A phenylalanine near the end of a helix was the most distinctive residue of the site on dephospho-CoA kinase from Staphylococcus aureus, offering a broad aromatic face among charged and polar neighbours. The enzyme catalyses the last step of coenzyme A synthesis. All structures and binding effects described here were computed, and none was measured.

Target sequence: MPKVIGLTGGIASGKSTVSELLSVFGFKVVDADKAAREAVKKGSKGLAQVREVFGDEAIDENGEMNRRYMGDLVFNHPEKRLELNAIIHPIVRDIMEEEKQEYLKQGYNVIMDIPLLFENELENTVDEVWVVYTSESIQMDRLMQRNNLSLEDAKARVYSQISIDKKSRMADHVIDNLGDKLELKQNLERLLEEEGYIEKPNYGEED

Starting minibinder, 66 residues: GLSPGERALVEAARRMHRQISAGLWLFFIVFGDDGNPRFIRYVARLFDAMSPEQRRALERYRYERR

Modelled complex:
Amino acid sequence: MPKVIGLTGGIASGKSTVSELLSVFGFKVVDADKAAREAVKKGSKGLAQVREVFGDEAIDENGEMNRRYMGDLVFNHPEKRLELNAIIHPIVRDIMEEEKQEYLKQGYNVIMDIPLLFENELENTVDEVWVVYTSESIQMDRLMQRNNLSLEDAKARVYSQISIDKKSRMADHVIDNLGDKLELKQNLERLLEEEGYIEKPNYGEED
Amino acid sequence: GLSPGERALVEAARRMHRQISAGLWLFFIVFGDDGNPRFIRYVARLFDAMSPEQRRALERYRYERR
């Protein structure tokens, strides 16, 4: 019977790399961030609702969301932030549910790629939760080096999520990303073999 | 266990943390990167303004299962 797996992690934990590898192994990925962007793209039902609630100023000259206007509005008015979330969240949920059900009907195991899975208390929407793990020090180093964040901003990003350590204790499985990409792939393959998704890798890895 | 007062502080920390996470999701994912620096700096200032008691409650929420 096909499985629905919630894939999550922390900021800069390497979740996207794991998601790509899982797709190569035949899982079908439903991406929460992609669904969010689709919910408000030009011509979408979500953008039409944004215009209805926030007015014509919410739409730019090209028919896209006026990101500067909307960003300033929700930054300065927390109630407008709640109104916007109330429009987007149900649409994202519906997009993801439809994609999930279609893949399940086709007999695929499904990855629900949800960065804020625990923060939004979505554990009960999936059969299992898998966490891509790294240390908080690595998260901060990656944010500072790769995203040019100050230490203060990197800390704010990391502290804005449930800690990766707490997430790993709440997960059904943990995918260790403390090393390089080859080690990550090997750790994922080991999990997939142990859980019966793939056959045992050849002896070349053991030398 | 937590006392009723400690539980209330941890619950307040959870609610605040969820609001911060929702805001970051809007700015980084829905809007793209255009609003990132302002909102992340706002969040940093919120954390800096916490009392020691509030910081302990946030740490319990972020790190501890209960």

The binder's first helix laid nonpolar side chains against the target around F75 and I88, its second ran from F75 to Y159, and its third lay beside E136 and S163. Each variant was built on the current lead, initially this starting design, and compared with it.

The first variant combined V to I at position 30 with F to Y at position 39. The valine had touched target I88, and the phenylalanine F75 and R81. The ranking was essentially unchanged, and neither mutation was kept. The isoleucine additionally reached target A36, M65 and R67, while the tyrosine lost R81, so small effects may have cancelled.

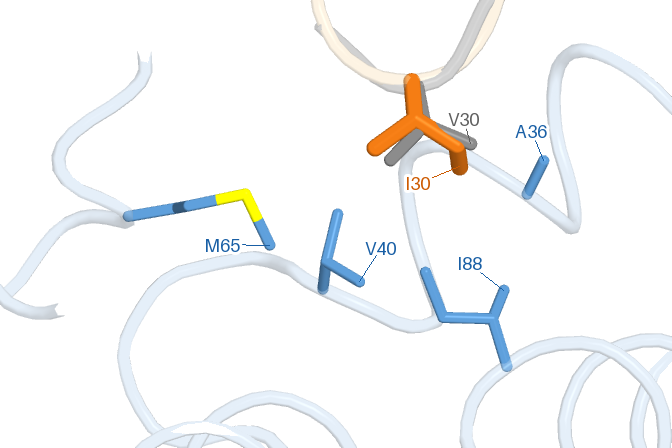
V to I at position 30, with the old side chain in gray, the new one in orange, and target A36, V40, M65 and I88 in blue. Only one of the repeated predictions is pictured each time, with dashes for its possible hydrogen bonds; some don't hold up in repeat predictions, and the text doesn't count them.

Next came W to Y at position 25, P to R at position 37 and R to V at position 65. The tryptophan had nestled among target A36, I88, H89 and L116, the proline had no stable partner, and the arginine grazed K166, R169 and M170. The predicted loss was large. The tyrosine traded target L116 for V92, the new arginine found no partner, and the valine met R169 and M170. Binder H17 also lost hydrogen bonds to the target backbone, but no single mutation could be blamed.

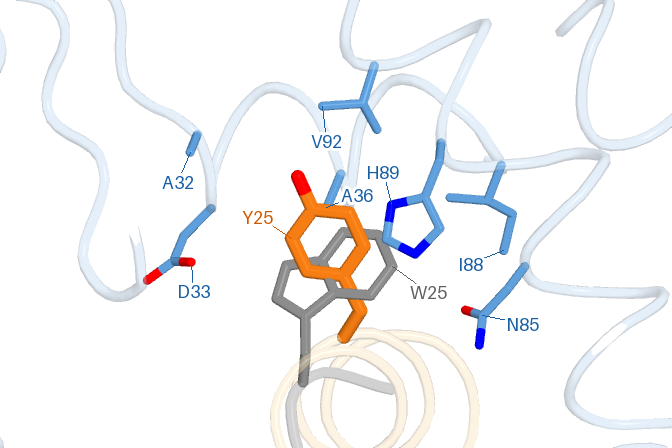
W to Y at position 25, with target residues including A36, I88, H89 and V92.

R to V at position 65 was then made alone, replacing the loosely engaged arginine of the binder's tail. This variant ranked level with the current lead and was set aside. The valine only brushed target K166, suggesting that this mutation alone did not account for the preceding loss.

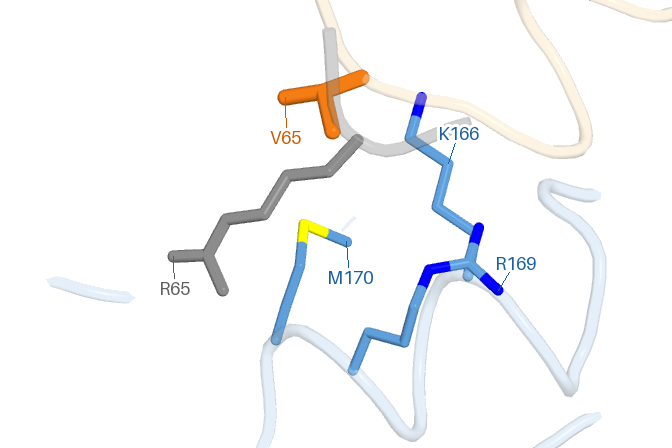
R to V at position 65, near target K166, R169 and M170.

L to T at position 26 was paired with I to S at position 40. The leucine had rested against target R81, L84 and N85, and the isoleucine against D153, A156 and R157. Together they were predicted to destabilize the complex greatly. The threonine hydrogen-bonded to target N85 and the serine to the D153 backbone, but the binder shifted. The new bonds probably could not repay the loss of buried nonpolar surface.

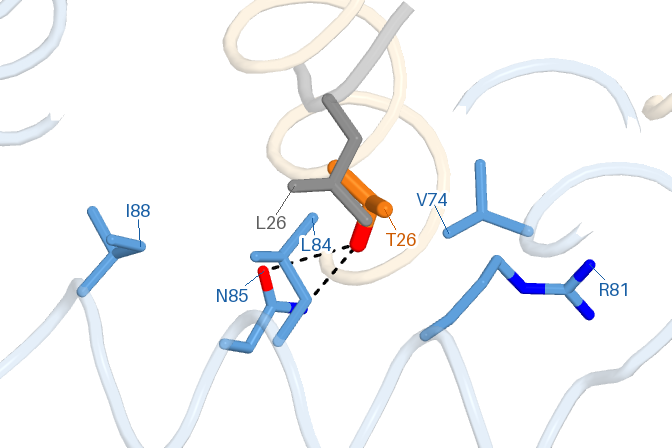
L to T at position 26, among target V74, R81, L84, N85 and I88.

G to L at position 35 replaced a second-helix glycine that had no lasting contact with the target. The predicted effect was neutral, and the glycine stayed. The leucine reached target N147, while contacts elsewhere were both gained and lost.

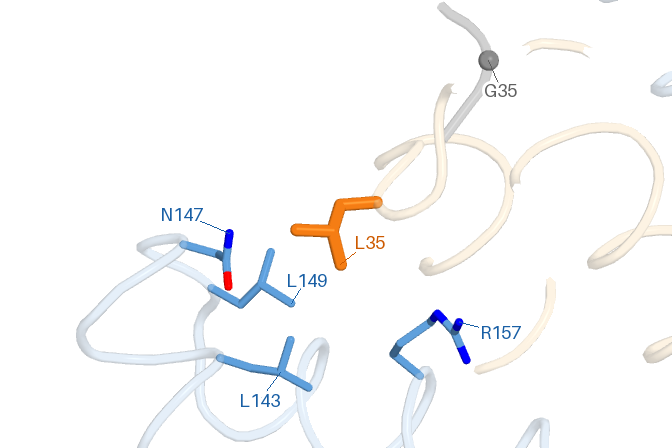
G to L at position 35, with the old binder laid onto the new pose beside target L143, N147, L149 and R157.

W to Y at position 25 was also made singly, changing the ring that sat among target A36, I88, H89 and L116. It ranked lower. The tyrosine exchanged target A36 for N85, and binder R14 lost its salt bridge to target E121. In this setting, the smaller ring may have filled the pocket less well.

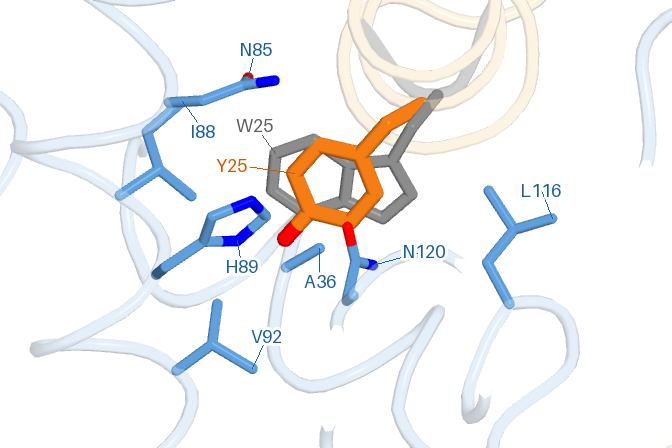
W to Y at position 25, with target residues including A36, N85, I88, H89 and L116.

H to L at position 17 altered a first-helix histidine that hydrogen-bonded to the backbone of target Y159, S160 and Q161. The variant ranked far lower. It could not be placed reliably on the target, so its contacts were unknown. A leucine side chain cannot form hydrogen bonds, which suggested that those of the histidine helped to locate the binder.

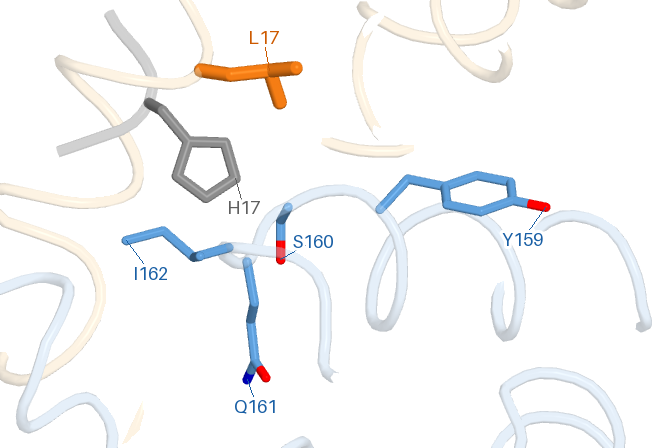
H to L at position 17, beside target Y159, S160, Q161 and I162.

In the second helix, F to I at position 47 replaced a ring lying against target A156 and Y159. A predicted loss followed. The isoleucine kept both partners, so the contacts offered little explanation, although a branched side chain may cover this surface less fully than a flat ring.

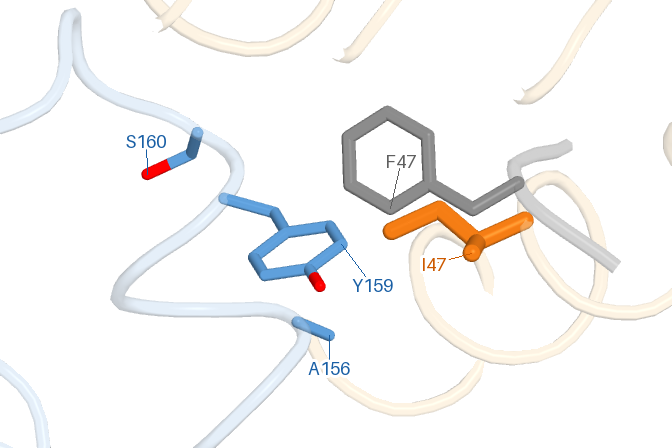
F to I at position 47, with target A156, Y159 and S160.

I to Y at position 20 changed a first-helix residue that only skimmed target S160. It was predicted to destabilize the complex severely. The tyrosine was just as peripheral, leaving the result unexplained by its contacts. Its bulk might have disturbed the packing of the binder's own helices.

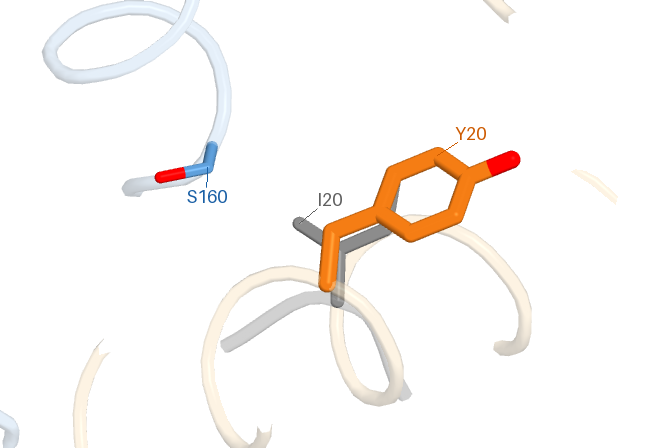
I to Y at position 20, near target S160.

Another variant joined P to R at position 37, E to D at position 59 and R to V at position 65. Neither the proline nor the glutamate had a consistent partner, and the arginine lay at the fringe of target K166, R169 and M170. The combination ranked higher and became the current lead. The new arginine hydrogen-bonded to the backbone of target N147, the valine leaned on R169, and the aspartate stayed free. That bond, or the removal of proline from a helix, may have helped, but the mutation at position 37 was not isolated and had also been part of an earlier large loss.

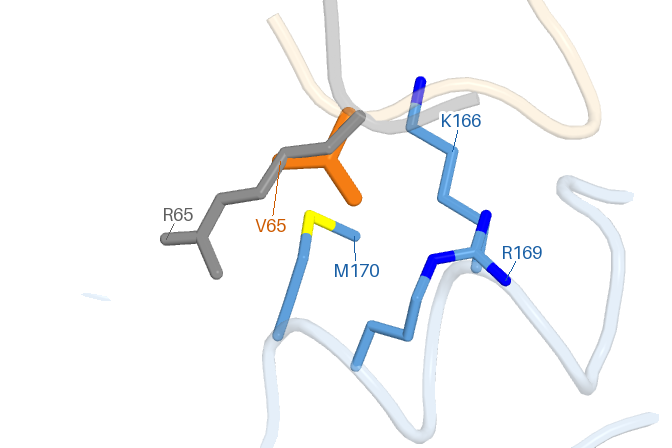
R to V at position 65, alongside target K166, R169 and M170.

R to M at position 62 replaced a third-helix arginine that formed a salt bridge with target E136 and hydrogen bonds to the backbone of V158, Y159 and Q161. The result was a predicted loss. Methionine preserved the main-chain bonds to target S163 and the contact with Y159, but none of the polar side-chain interactions, which were the likely source of arginine's advantage.

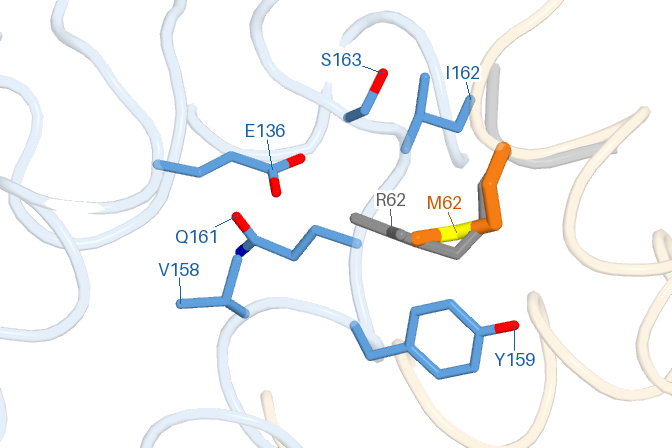
R to M at position 62, with target residues including E136, V158, Y159, Q161 and S163.

A to Q at position 22 lengthened a first-helix side chain that scarcely reached target N85. It brought a slight predicted gain and was carried forward. The glutamine amide hydrogen-bonded to target N120, a benefit perhaps tempered by the loss of the bond between binder S21 and target S160.

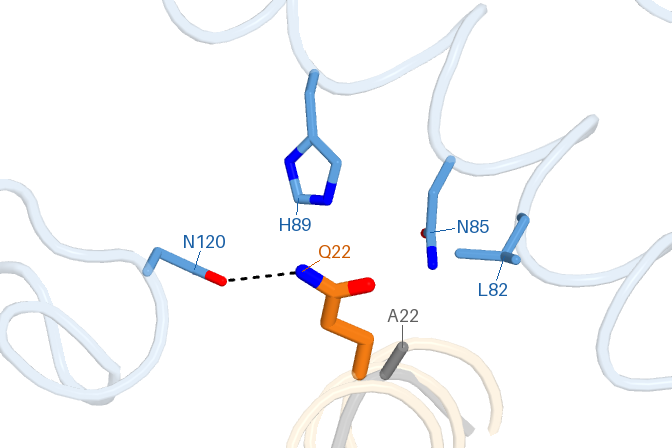
A to Q at position 22, among target L82, N85, H89 and N120.

The second helix then received F to Y at position 39, Y to Q at position 42 and F to L at position 47. The first two rings had shared target F75, also touching R81 and N76 respectively, while the third covered A156, Y159 and S160. This variant ranked below the current lead. The tyrosine and glutamine added hydrogen bonds to target R81 and N76, and the leucine lost S160. Reduced aromatic surface was a plausible cause, though the three effects could not be separated.

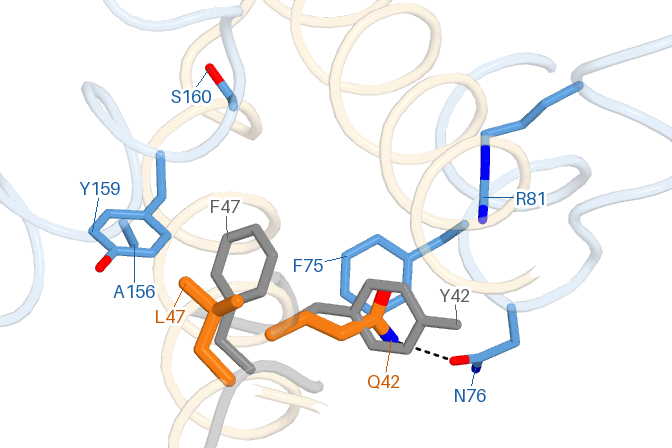
F to L at position 47 and Y to Q at position 42, with target F75, N76, R81, A156, Y159 and S160.

W to Y at position 25 was next combined with G to L at position 35. In the current lead, the tryptophan touched target A36, I88, H89 and L116 and hydrogen-bonded to D33, while the glycine had no regular partner. The pair was predicted to stabilize the complex slightly, and both mutations were kept. The tyrosine left target I88 and H89 and bonded to the D33 side chain and the A32 and D33 backbone, while the leucine now met G71. Neither had helped alone in the starting design, so the gain seemed to depend on their pairing or on the mutations adopted since.

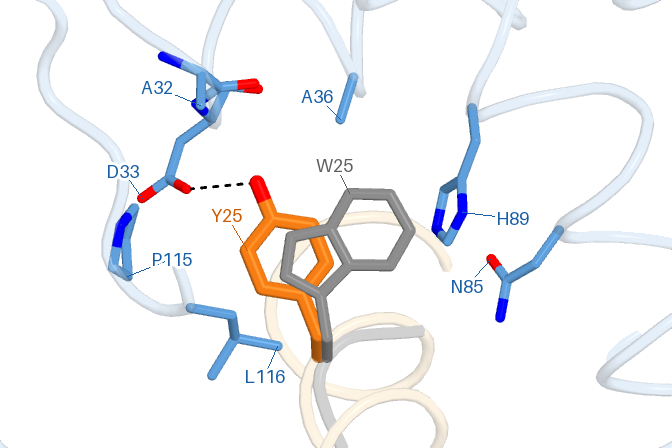
W to Y at position 25, with target residues including A32, D33, A36 and L116.

H to S at position 17 came with F to M at position 39. The histidine had engaged the target backbone from Y159 to Q161, and the phenylalanine had contacted F75 and R81. The two were predicted to destabilize the complex. Serine retained only the bond to target S160, and methionine only the F75 contact. A shortfall at position 17 would fit the earlier leucine result, although the methionine may have contributed.

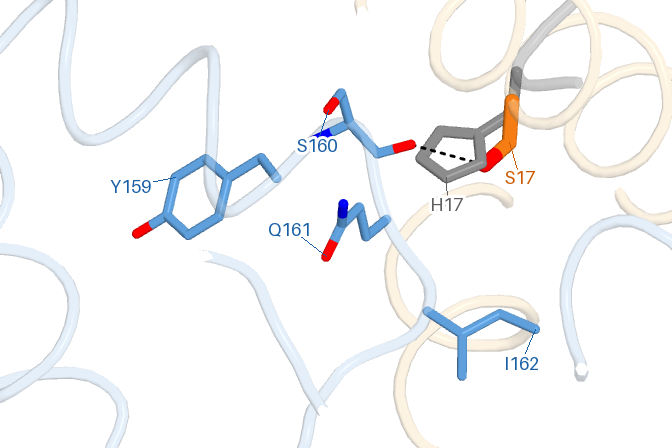
H to S at position 17, next to target Y159, S160, Q161 and I162.

V to T at position 30 and L to T at position 35 replaced a valine touching target M65 and I88 and a leucine touching G71. There was no clear predicted gain or loss, and the current lead stood. The first threonine kept target M65 and bonded through its main chain to R67, while the second only grazed G71 and F75. Both positions appeared tolerant.

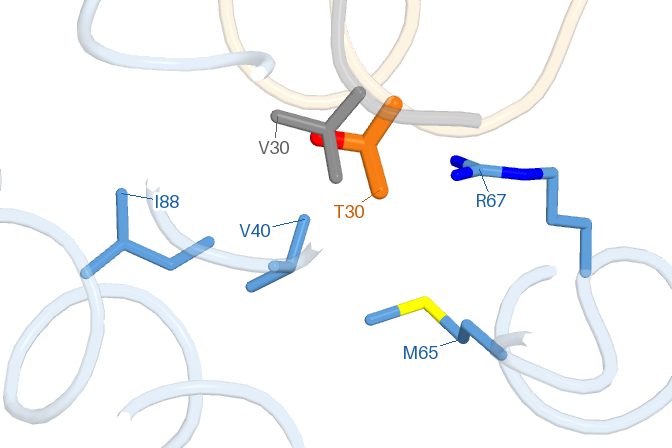
V to T at position 30, among target V40, M65, R67 and I88.

F to Y at position 28, Y to D at position 61 and R to L at position 62 were made together. The phenylalanine had touched target R157 and the tyrosine I162, while the arginine bridged E136 and the backbone around Y159. This variant ranked far below the current lead. The new tyrosine added a hydrogen bond to target S160, but the aspartate and leucine made only main-chain bonds to K166, and binder H17 lost hydrogen bonds too. Given the earlier methionine result at position 62, removing the arginine probably explained part of the loss.

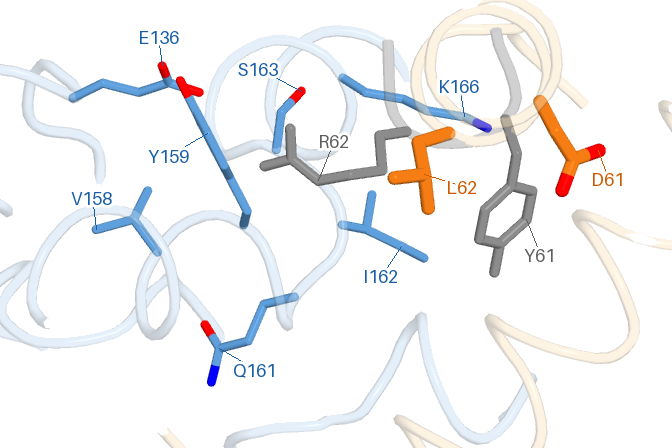
R to L at position 62 and Y to D at position 61, with target residues including E136, Y159, I162, S163 and K166.

The best design overall carried A to Q at position 22, W to Y at position 25, G to L at position 35, P to R at position 37, E to D at position 59 and R to V at position 65. It ranked far higher than the starting design, and its interface was predicted with confidence.

Final sequence: GLSPGERALVEAARRMHRQISQGLYLFFIVFGDDLNRRFIRYVARLFDAMSPEQRRALDRYRYEVR

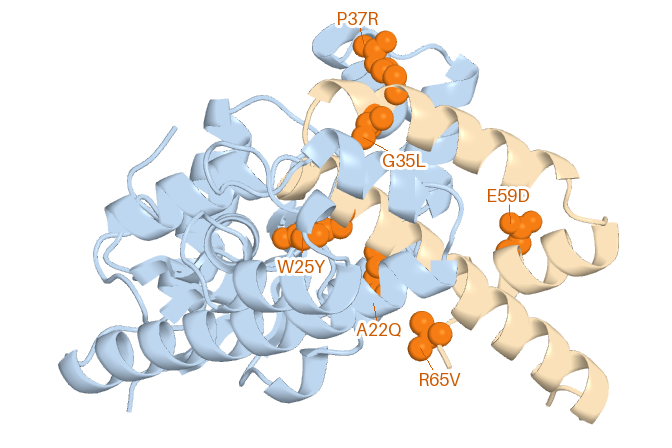
The whole final complex, with the target in pale blue, the binder in pale orange and the side chains that differ from the start as orange spheres.

The predictions favored a binder that met the target backbone from V158 to Q161 with hydrogen-bonding side chains: histidine at position 17, and arginine at position 62, which also paired with target E136. They favored nonpolar bulk around these anchors, with phenylalanine at position 47 against target A156 and Y159, and leucine and isoleucine at positions 26 and 40, which were tested only jointly. Binder F27, F39 and Y42 surrounded target F75, with binder F31 nearby, although their individual contributions were not established.

Position 25 suited tryptophan in the starting context, and tyrosine where it could hydrogen-bond to target A32 and D33. Glutamine at position 22 added a little, apparently through target N120, and arginine at position 37 accompanied a gain when it reached target N147. Positions 30, 35 and 65 accepted the alternatives tried. The predictions argued against a bulky ring at position 20, small polar residues at positions 26 and 40 together, an aliphatic replacement at position 47, and side chains at positions 17 and 62 that gave up hydrogen bonds to the target backbone.